# Side chains at the interface of a minibinder and mannose-6-phosphate isomerase

The starting design is a 67-residue minibinder that lays three strands across a sheet of its target, a bacterial mannose-6-phosphate isomerase.

Target sequence: MNTPENVRPWGRYDVLEEMPTHQVKRITVSPGGRLSYQRHKRREEFWVIISGQARLTLDDVESDHGPGEVLIVPFEAKHRVACIGDETLVFIEVQRGDYFGEDDIERFSDDYGREGTTTPHGE

Starting binder: MPEEMSLEEFKEIVDKDGIFVVIPDEDGYIGILIAYSEEKGRFVAYPFTLEDEDEVKEYIDAYNESQ

Predicted structure:
Amino acid sequence: MNTPENVRPWGRYDVLEEMPTHQVKRITVSPGGRLSYQRHKRREEFWVIISGQARLTLDDVESDHGPGEVLIVPFEAKHRVACIGDETLVFIEVQRGDYFGEDDIERFSDDYGREGTTTPHGE
Amino acid sequence: MPEEMSLEEFKEIVDKDGIFVVIPDEDGYIGILIAYSEEKGRFVAYPFTLEDEDEVKEYIDAYNESQ
């Protein structure tokens, strides 16, 4: 499938694997891009930073991370990632859980006006 | 950069509820093993590098044997 429904104002995502117990995505965030501040109850996430610099907001606490670092988003944790600096941010996101549907996602803010809307894969 | 992980270490960490993924990269592969850490009391991620397809196959075979 070559249709780019995975393109977002902040960048893009690529679904690499979909299994009943996990999903794997490569997330690409343009300089200055920022994903929505959200949480979900039925999955946790593991992020491996590949390139670029990331600012994680986790339960309202910010921290900055670079390549090689692993970030963990626990079940129920509010989280958002932003690309900081001039280099595109790329990270691998492994979602682990029993449900990955969009109705498990609660969005608290979105720079692009998507509060209360649905998008494929919650991105 | 993710560090290397020996096959012996991989076999000691991998468990039946784990997740192992391999991502192609510029000069090789990135492996990511999700496994339960008794020390931390939760699942954690172990990223590491793999050199070529033969090495990837060895680790995938070890993972499949643990399942």

On the binder's first strand, I19 rests against target H22 and R96, V21 against V24, and I23 against L16 and I92. On the second, I32 meets target V48 and I92, while I34 meets F46. On the third, F43 lies against target R96, A45 against F46, and P47 against V48 and V70. Binder P2, in a loop, touches target G68.

All structures and binding effects here are computed rather than measured, so they may be mistaken. Each round is compared with the parent, meaning the best design so far.

## Round 1: I19A

The binder bearing I19A is predicted to stick to the target less well than the parent. Alanine still touches target H22 but no longer packs against R96. Binder D17 gains a backbone hydrogen bond to target R96, and binder V44 meets target I72, but these apparently cannot make up for the lost side-chain surface.

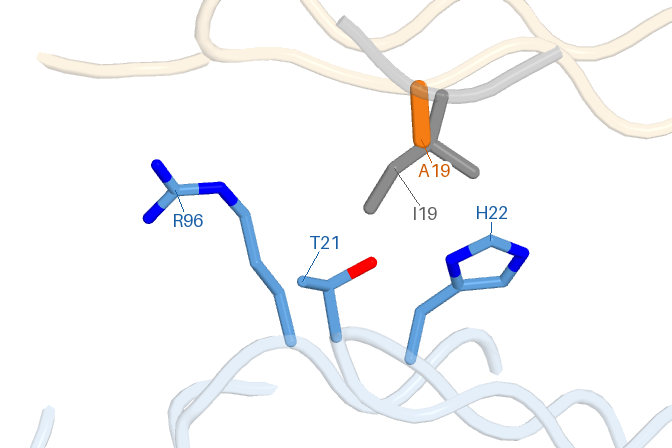
I19A near target T21, H22 and R96, with the old side chain in gray, the new one in orange and target residues in blue. Only one of the repeated predictions is pictured each time, with dashes for its possible hydrogen bonds; some don't hold up in repeat predictions, and the text doesn't count them.

## Round 2: I23V+A45D

With I23V+A45D present, the binder's hold is expected to loosen greatly. The variant has no reliable placement, so its contacts are unknown. Aspartate would put a charge against target F46, and valine would shorten the reach toward target L16 and I92. Either could be responsible.

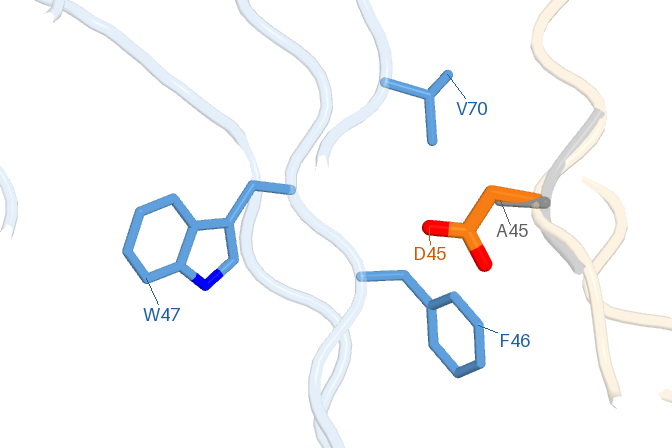
A45D laid onto the parent's pose, with target F46, W47 and V70.

## Round 3: I34W

Per the model, I34W probably lowers affinity sharply. The parent's isoleucine sits against target F46, while the tryptophan variant finds no convincing way to dock. Pairing two aromatics can sound attractive, but an indole likely needs more room than the two sheets leave.

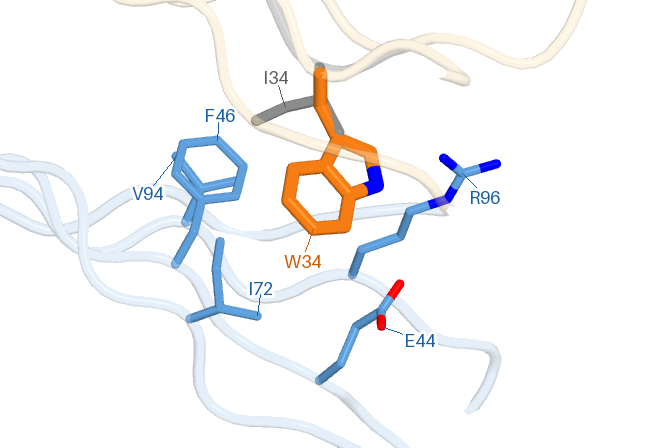
I34W with target E44, F46, I72, V94 and R96.

## Round 4: I19T+I32F

Grafting I19T+I32F onto the parent greatly loosens its predicted grip, and the binding mode becomes uncertain. Threonine offers less nonpolar surface to target H22 and R96, and phenylalanine may crowd target V48 and I92. The two effects cannot be separated here.

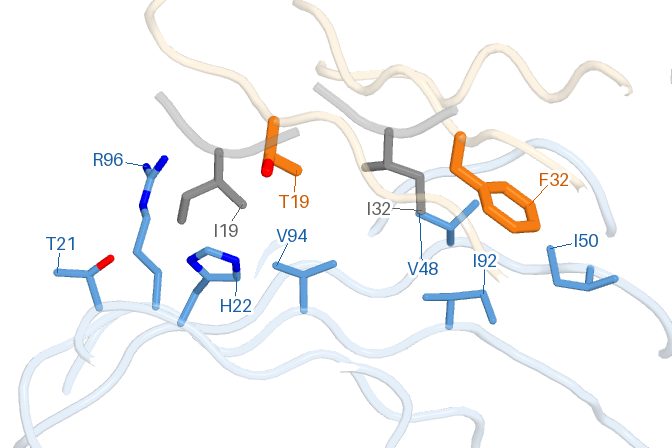
I19T+I32F with target T21, H22, V48, I50, I92, V94 and R96.

## Round 5: I19W

For variant I19W, computed affinity is far lower than the parent's. No trustworthy complex emerges, perhaps because the bulky ring cannot fit where isoleucine meets target H22 and R96. Together with I19A, this suggests that the position prefers a medium-sized side chain.

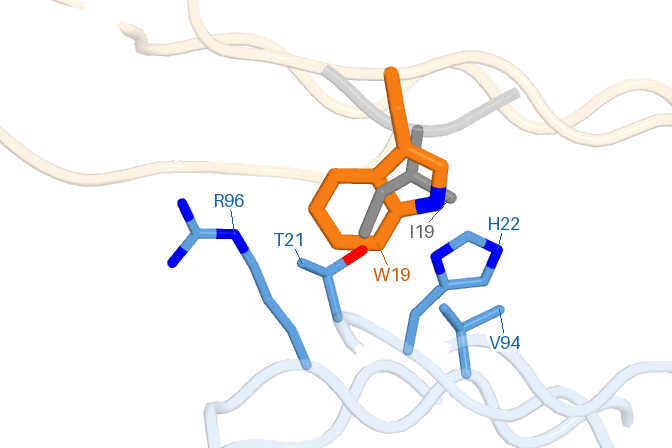
I19W with target T21, H22, V94 and R96.

## Round 6: I19E+F43L

The binder carrying I19E+F43L is modelled as sticking far worse than the parent. Binder E19 touches target R96 and forms a salt bridge with it, but loses H22. Where binder F43 lay against target R96, leucine only grazes E44, F46, I72 and R96. The charge pair seems poor compensation for weaker packing at both positions.

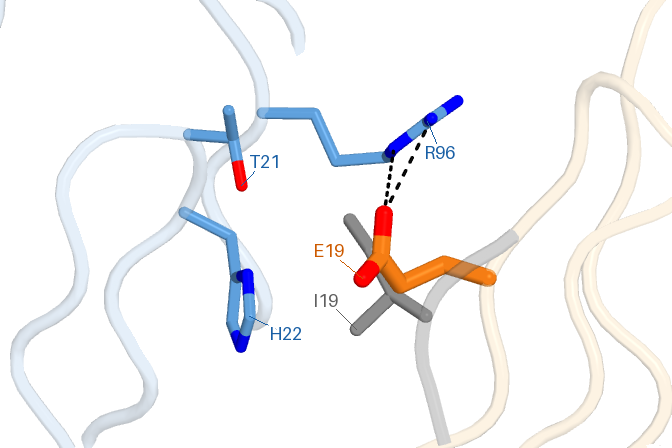
I19E with target T21, H22 and R96.

## Round 7: I34R+A45E

Once I34R+A45E is in place, the predicted hold weakens drastically, with no dependable bound arrangement. Both original binder residues touch target F46. Although arginine and glutamate could pair with each other, burying them over that ring would strip away their water, probably at considerable cost.

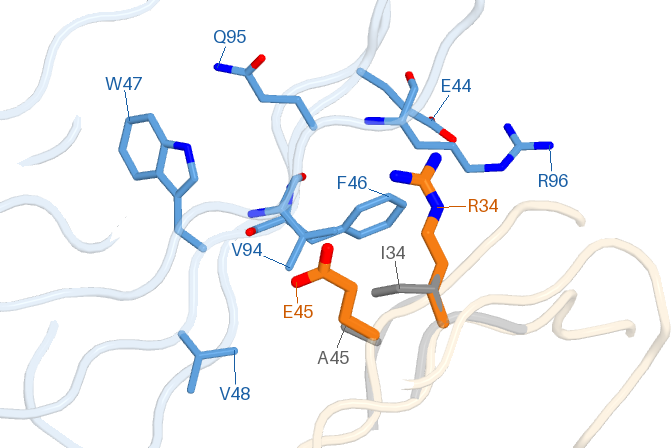
I34R+A45E laid onto the parent's pose, with target E44, F46, W47, V48, V94, Q95 and R96.

## Round 8: I23L

According to the model, I23L probably reduces affinity. Leucine touches target L16 and I92 just as isoleucine does, so the contacts do not explain the drop. One possibility is that isoleucine, branched at its beta carbon, better supports the binder's first strand.

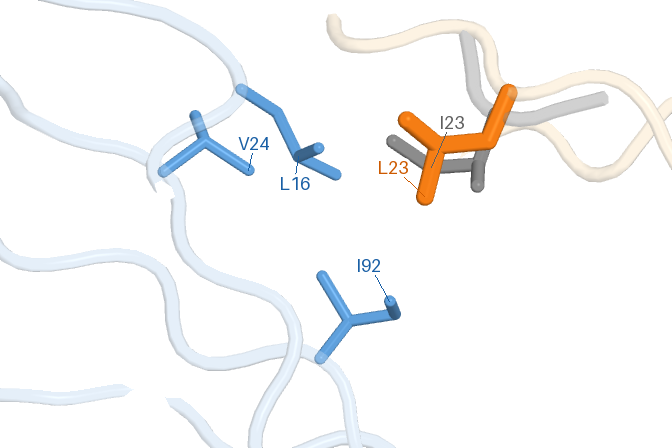
I23L with target L16, V24 and I92.

## Round 9: A45L

Putting A45L into the parent loosens its modelled grip. Leucine keeps the contact with target F46 and also reaches V70. An added contact need not mean a better fit: the larger side chain may prop the sheets apart where alanine lets them close.

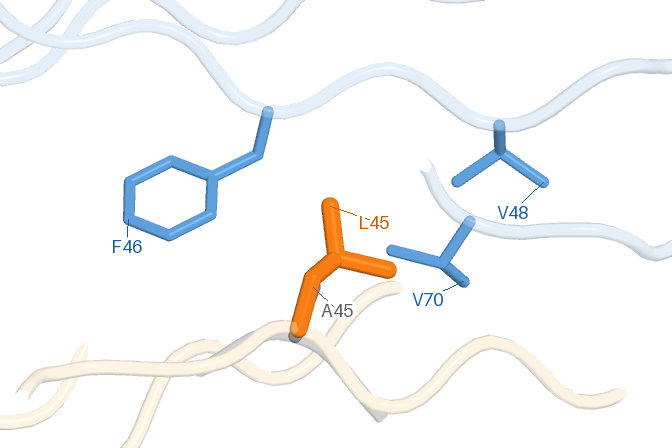
A45L with target F46, V48 and V70.

## Round 10: I19Y+I34M

Variant I19Y+I34M has lower predicted affinity than the parent. Tyrosine keeps target H22 but trades R96 for V94, while methionine keeps target F46 and also reaches V94. Losing R96 or introducing a more flexible side chain could explain the decline, but neither substitution is tested alone.

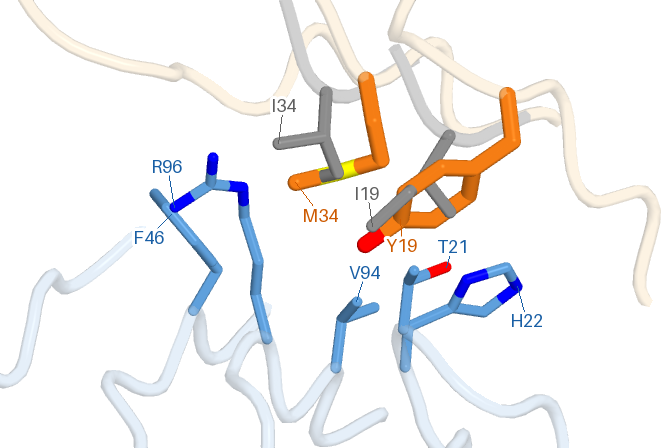
I19Y+I34M with target T21, H22, F46, V94 and R96.

## Round 11: M1Q+F43E

The binder with M1Q+F43E is expected to stick far less well than the parent, and it cannot be placed with any certainty. In the parent, M1 only brushes target P67 and G68, whereas F43 lies against target R96. That arginine may be better served by an aromatic face than by an opposite charge, though M1Q could contribute too.

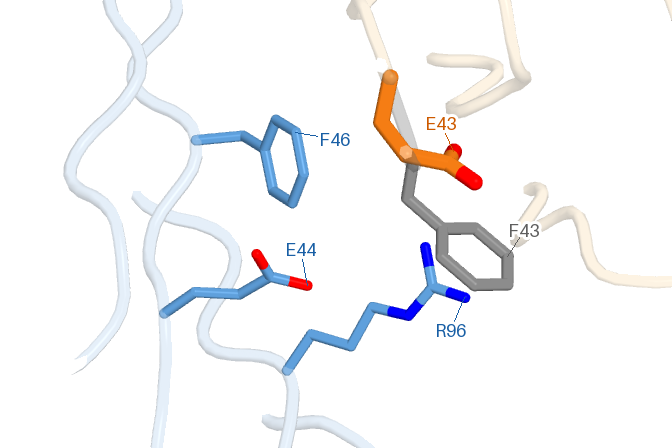
F43E with target E44, F46 and R96.

## Round 12: V21L

With V21L, the binder's hold is predicted to loosen. Leucine retains target V24 and adds V94, so no lost contact accounts for the result. As with I23L, giving up a beta-branched residue on the first strand may be the cost. The starting design remains the parent.

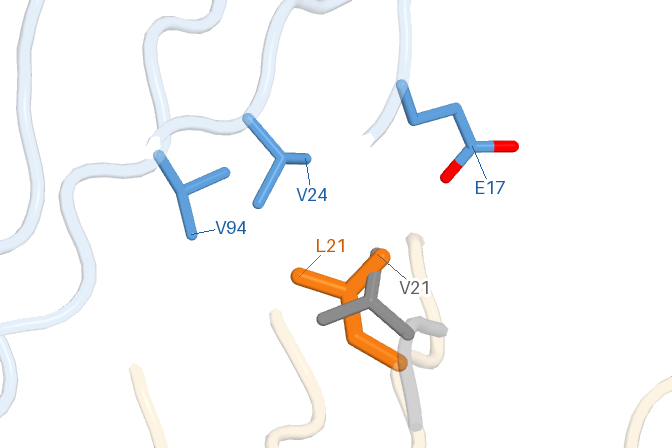
V21L with target E17, V24 and V94.

## Round 13: E26G+I34V

Per the model, E26G+I34V probably boosts affinity. Binder V34 keeps target F46 and gains V94. Binder I19 now also reaches target V94 and binder F43 meets target F46, although binder I23 loses target L16.

The smaller valine may let its neighbours settle closer. Binder loop position 26 makes no lasting target contact before or after, but glycine could act through loop shape or removal of a charge, so the credit belongs to the pair. Both substitutions carry forward.

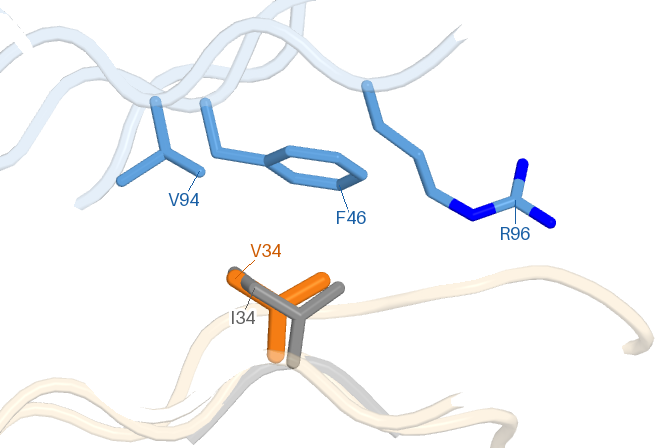
I34V with target F46, V94 and R96.

## Round 14: P47A

Grafting P47A onto the new parent improves its predicted grip. Alanine keeps target V48 and gives up V70, while binder M1 gains a backbone-to-backbone hydrogen bond with target P67. Proline restricts the backbone and lacks an amide hydrogen, so replacing it may relax the third strand and help the binder seat itself. P47A is kept.

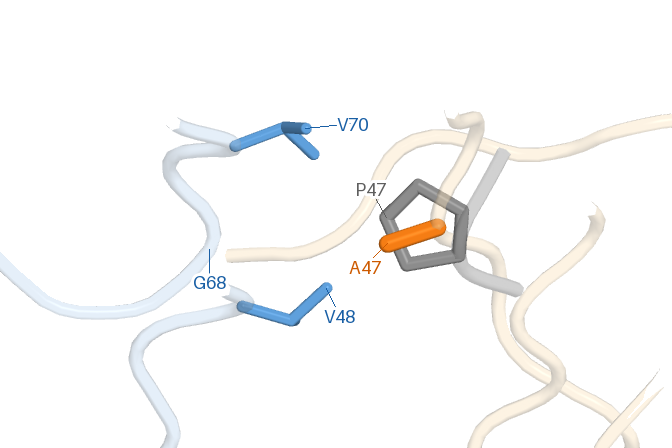
P47A with target V48, G68 and V70.

## Round 15: I30L+I32Y

For variant I30L+I32Y, computed affinity falls far below the parent's, and no credible docking remains. Binder I30 only skims target I50, but binder I32 sits against target V48 and I92, where tyrosine would bring bulk and a hydroxyl. This echoes the I32F variant, although both aromatics arrive with a second substitution.

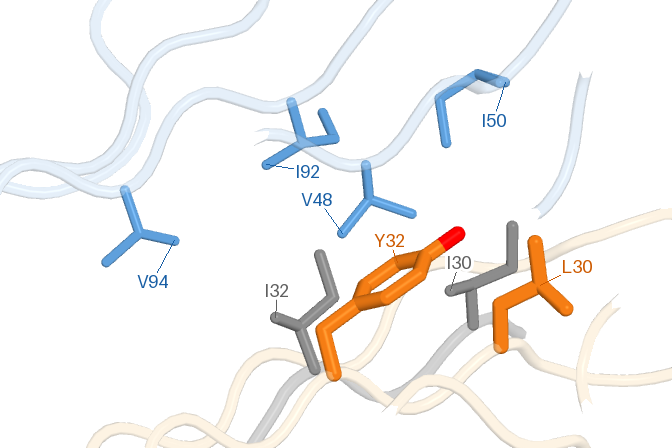
I30L+I32Y with target V48, I50, I92 and V94.

## Round 16: P2F+E4K

The binder bearing P2F+E4K is predicted to stick better than the parent. Where proline meets only target G68, phenylalanine also reaches V48 and I50. A loop plausibly has the freedom to lay a ring over these nonpolar residues without forcing the sheets apart. Binder position 4 has no consistent target contact in either form, though its charge reversal may matter. Both substitutions are kept.

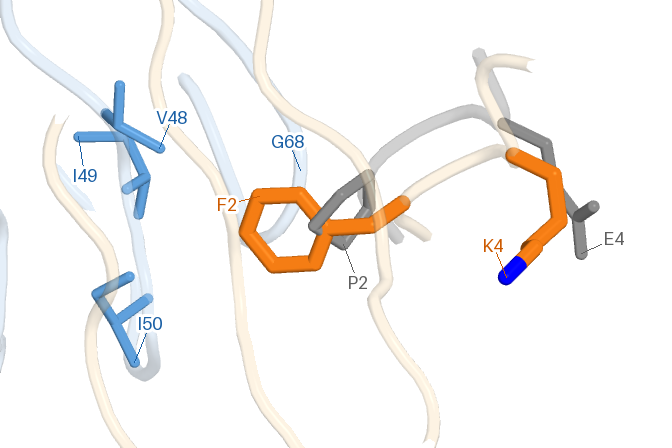
P2F+E4K with target V48, I49, I50 and G68.

## The resulting design: P2F+E4K+E26G+I34V+P47A

The best design overall carries these five substitutions. It is predicted to bind far better than the start, and its interface is modelled with confidence.

Final binder: MFEKMSLEEFKEIVDKDGIFVVIPDGDGYIGILVAYSEEKGRFVAYAFTLEDEDEVKEYIDAYNESQ

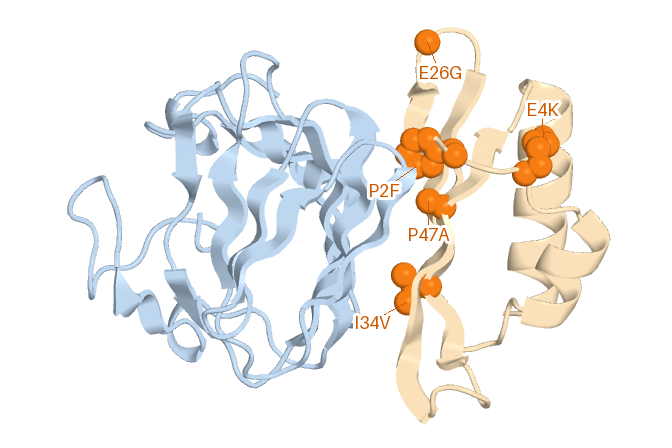
The whole final complex, with the target in pale blue, the binder in pale orange and side chains that differ from the start as orange spheres.

## What this target wants

The predictions favor a compact, nonpolar binder face over target F46, V48, I92 and V94. Beta-branched residues suit the first two strands: I19 against target H22, V94 and R96, V21 against V24, I23 against I92, I32 against V48 and I92, and V34 against F46 and V94. On the third strand, small A45 and A47 suit target F46 and V48, respectively. The favored aromatics flank this core, with binder F43 on target F46 and R96, and binder F2 on target V48, I50 and G68, beside the backbone bond from binder M1 to target P67.

The predictions disfavor tryptophan at binder position 19 or 34, alanine at 19, leucine at 21, 23 or 45, and proline at 47. On evidence from paired substitutions only, they also argue against aromatics at 32, charges over target F46, and trading packing against target R96 for an acidic side chain.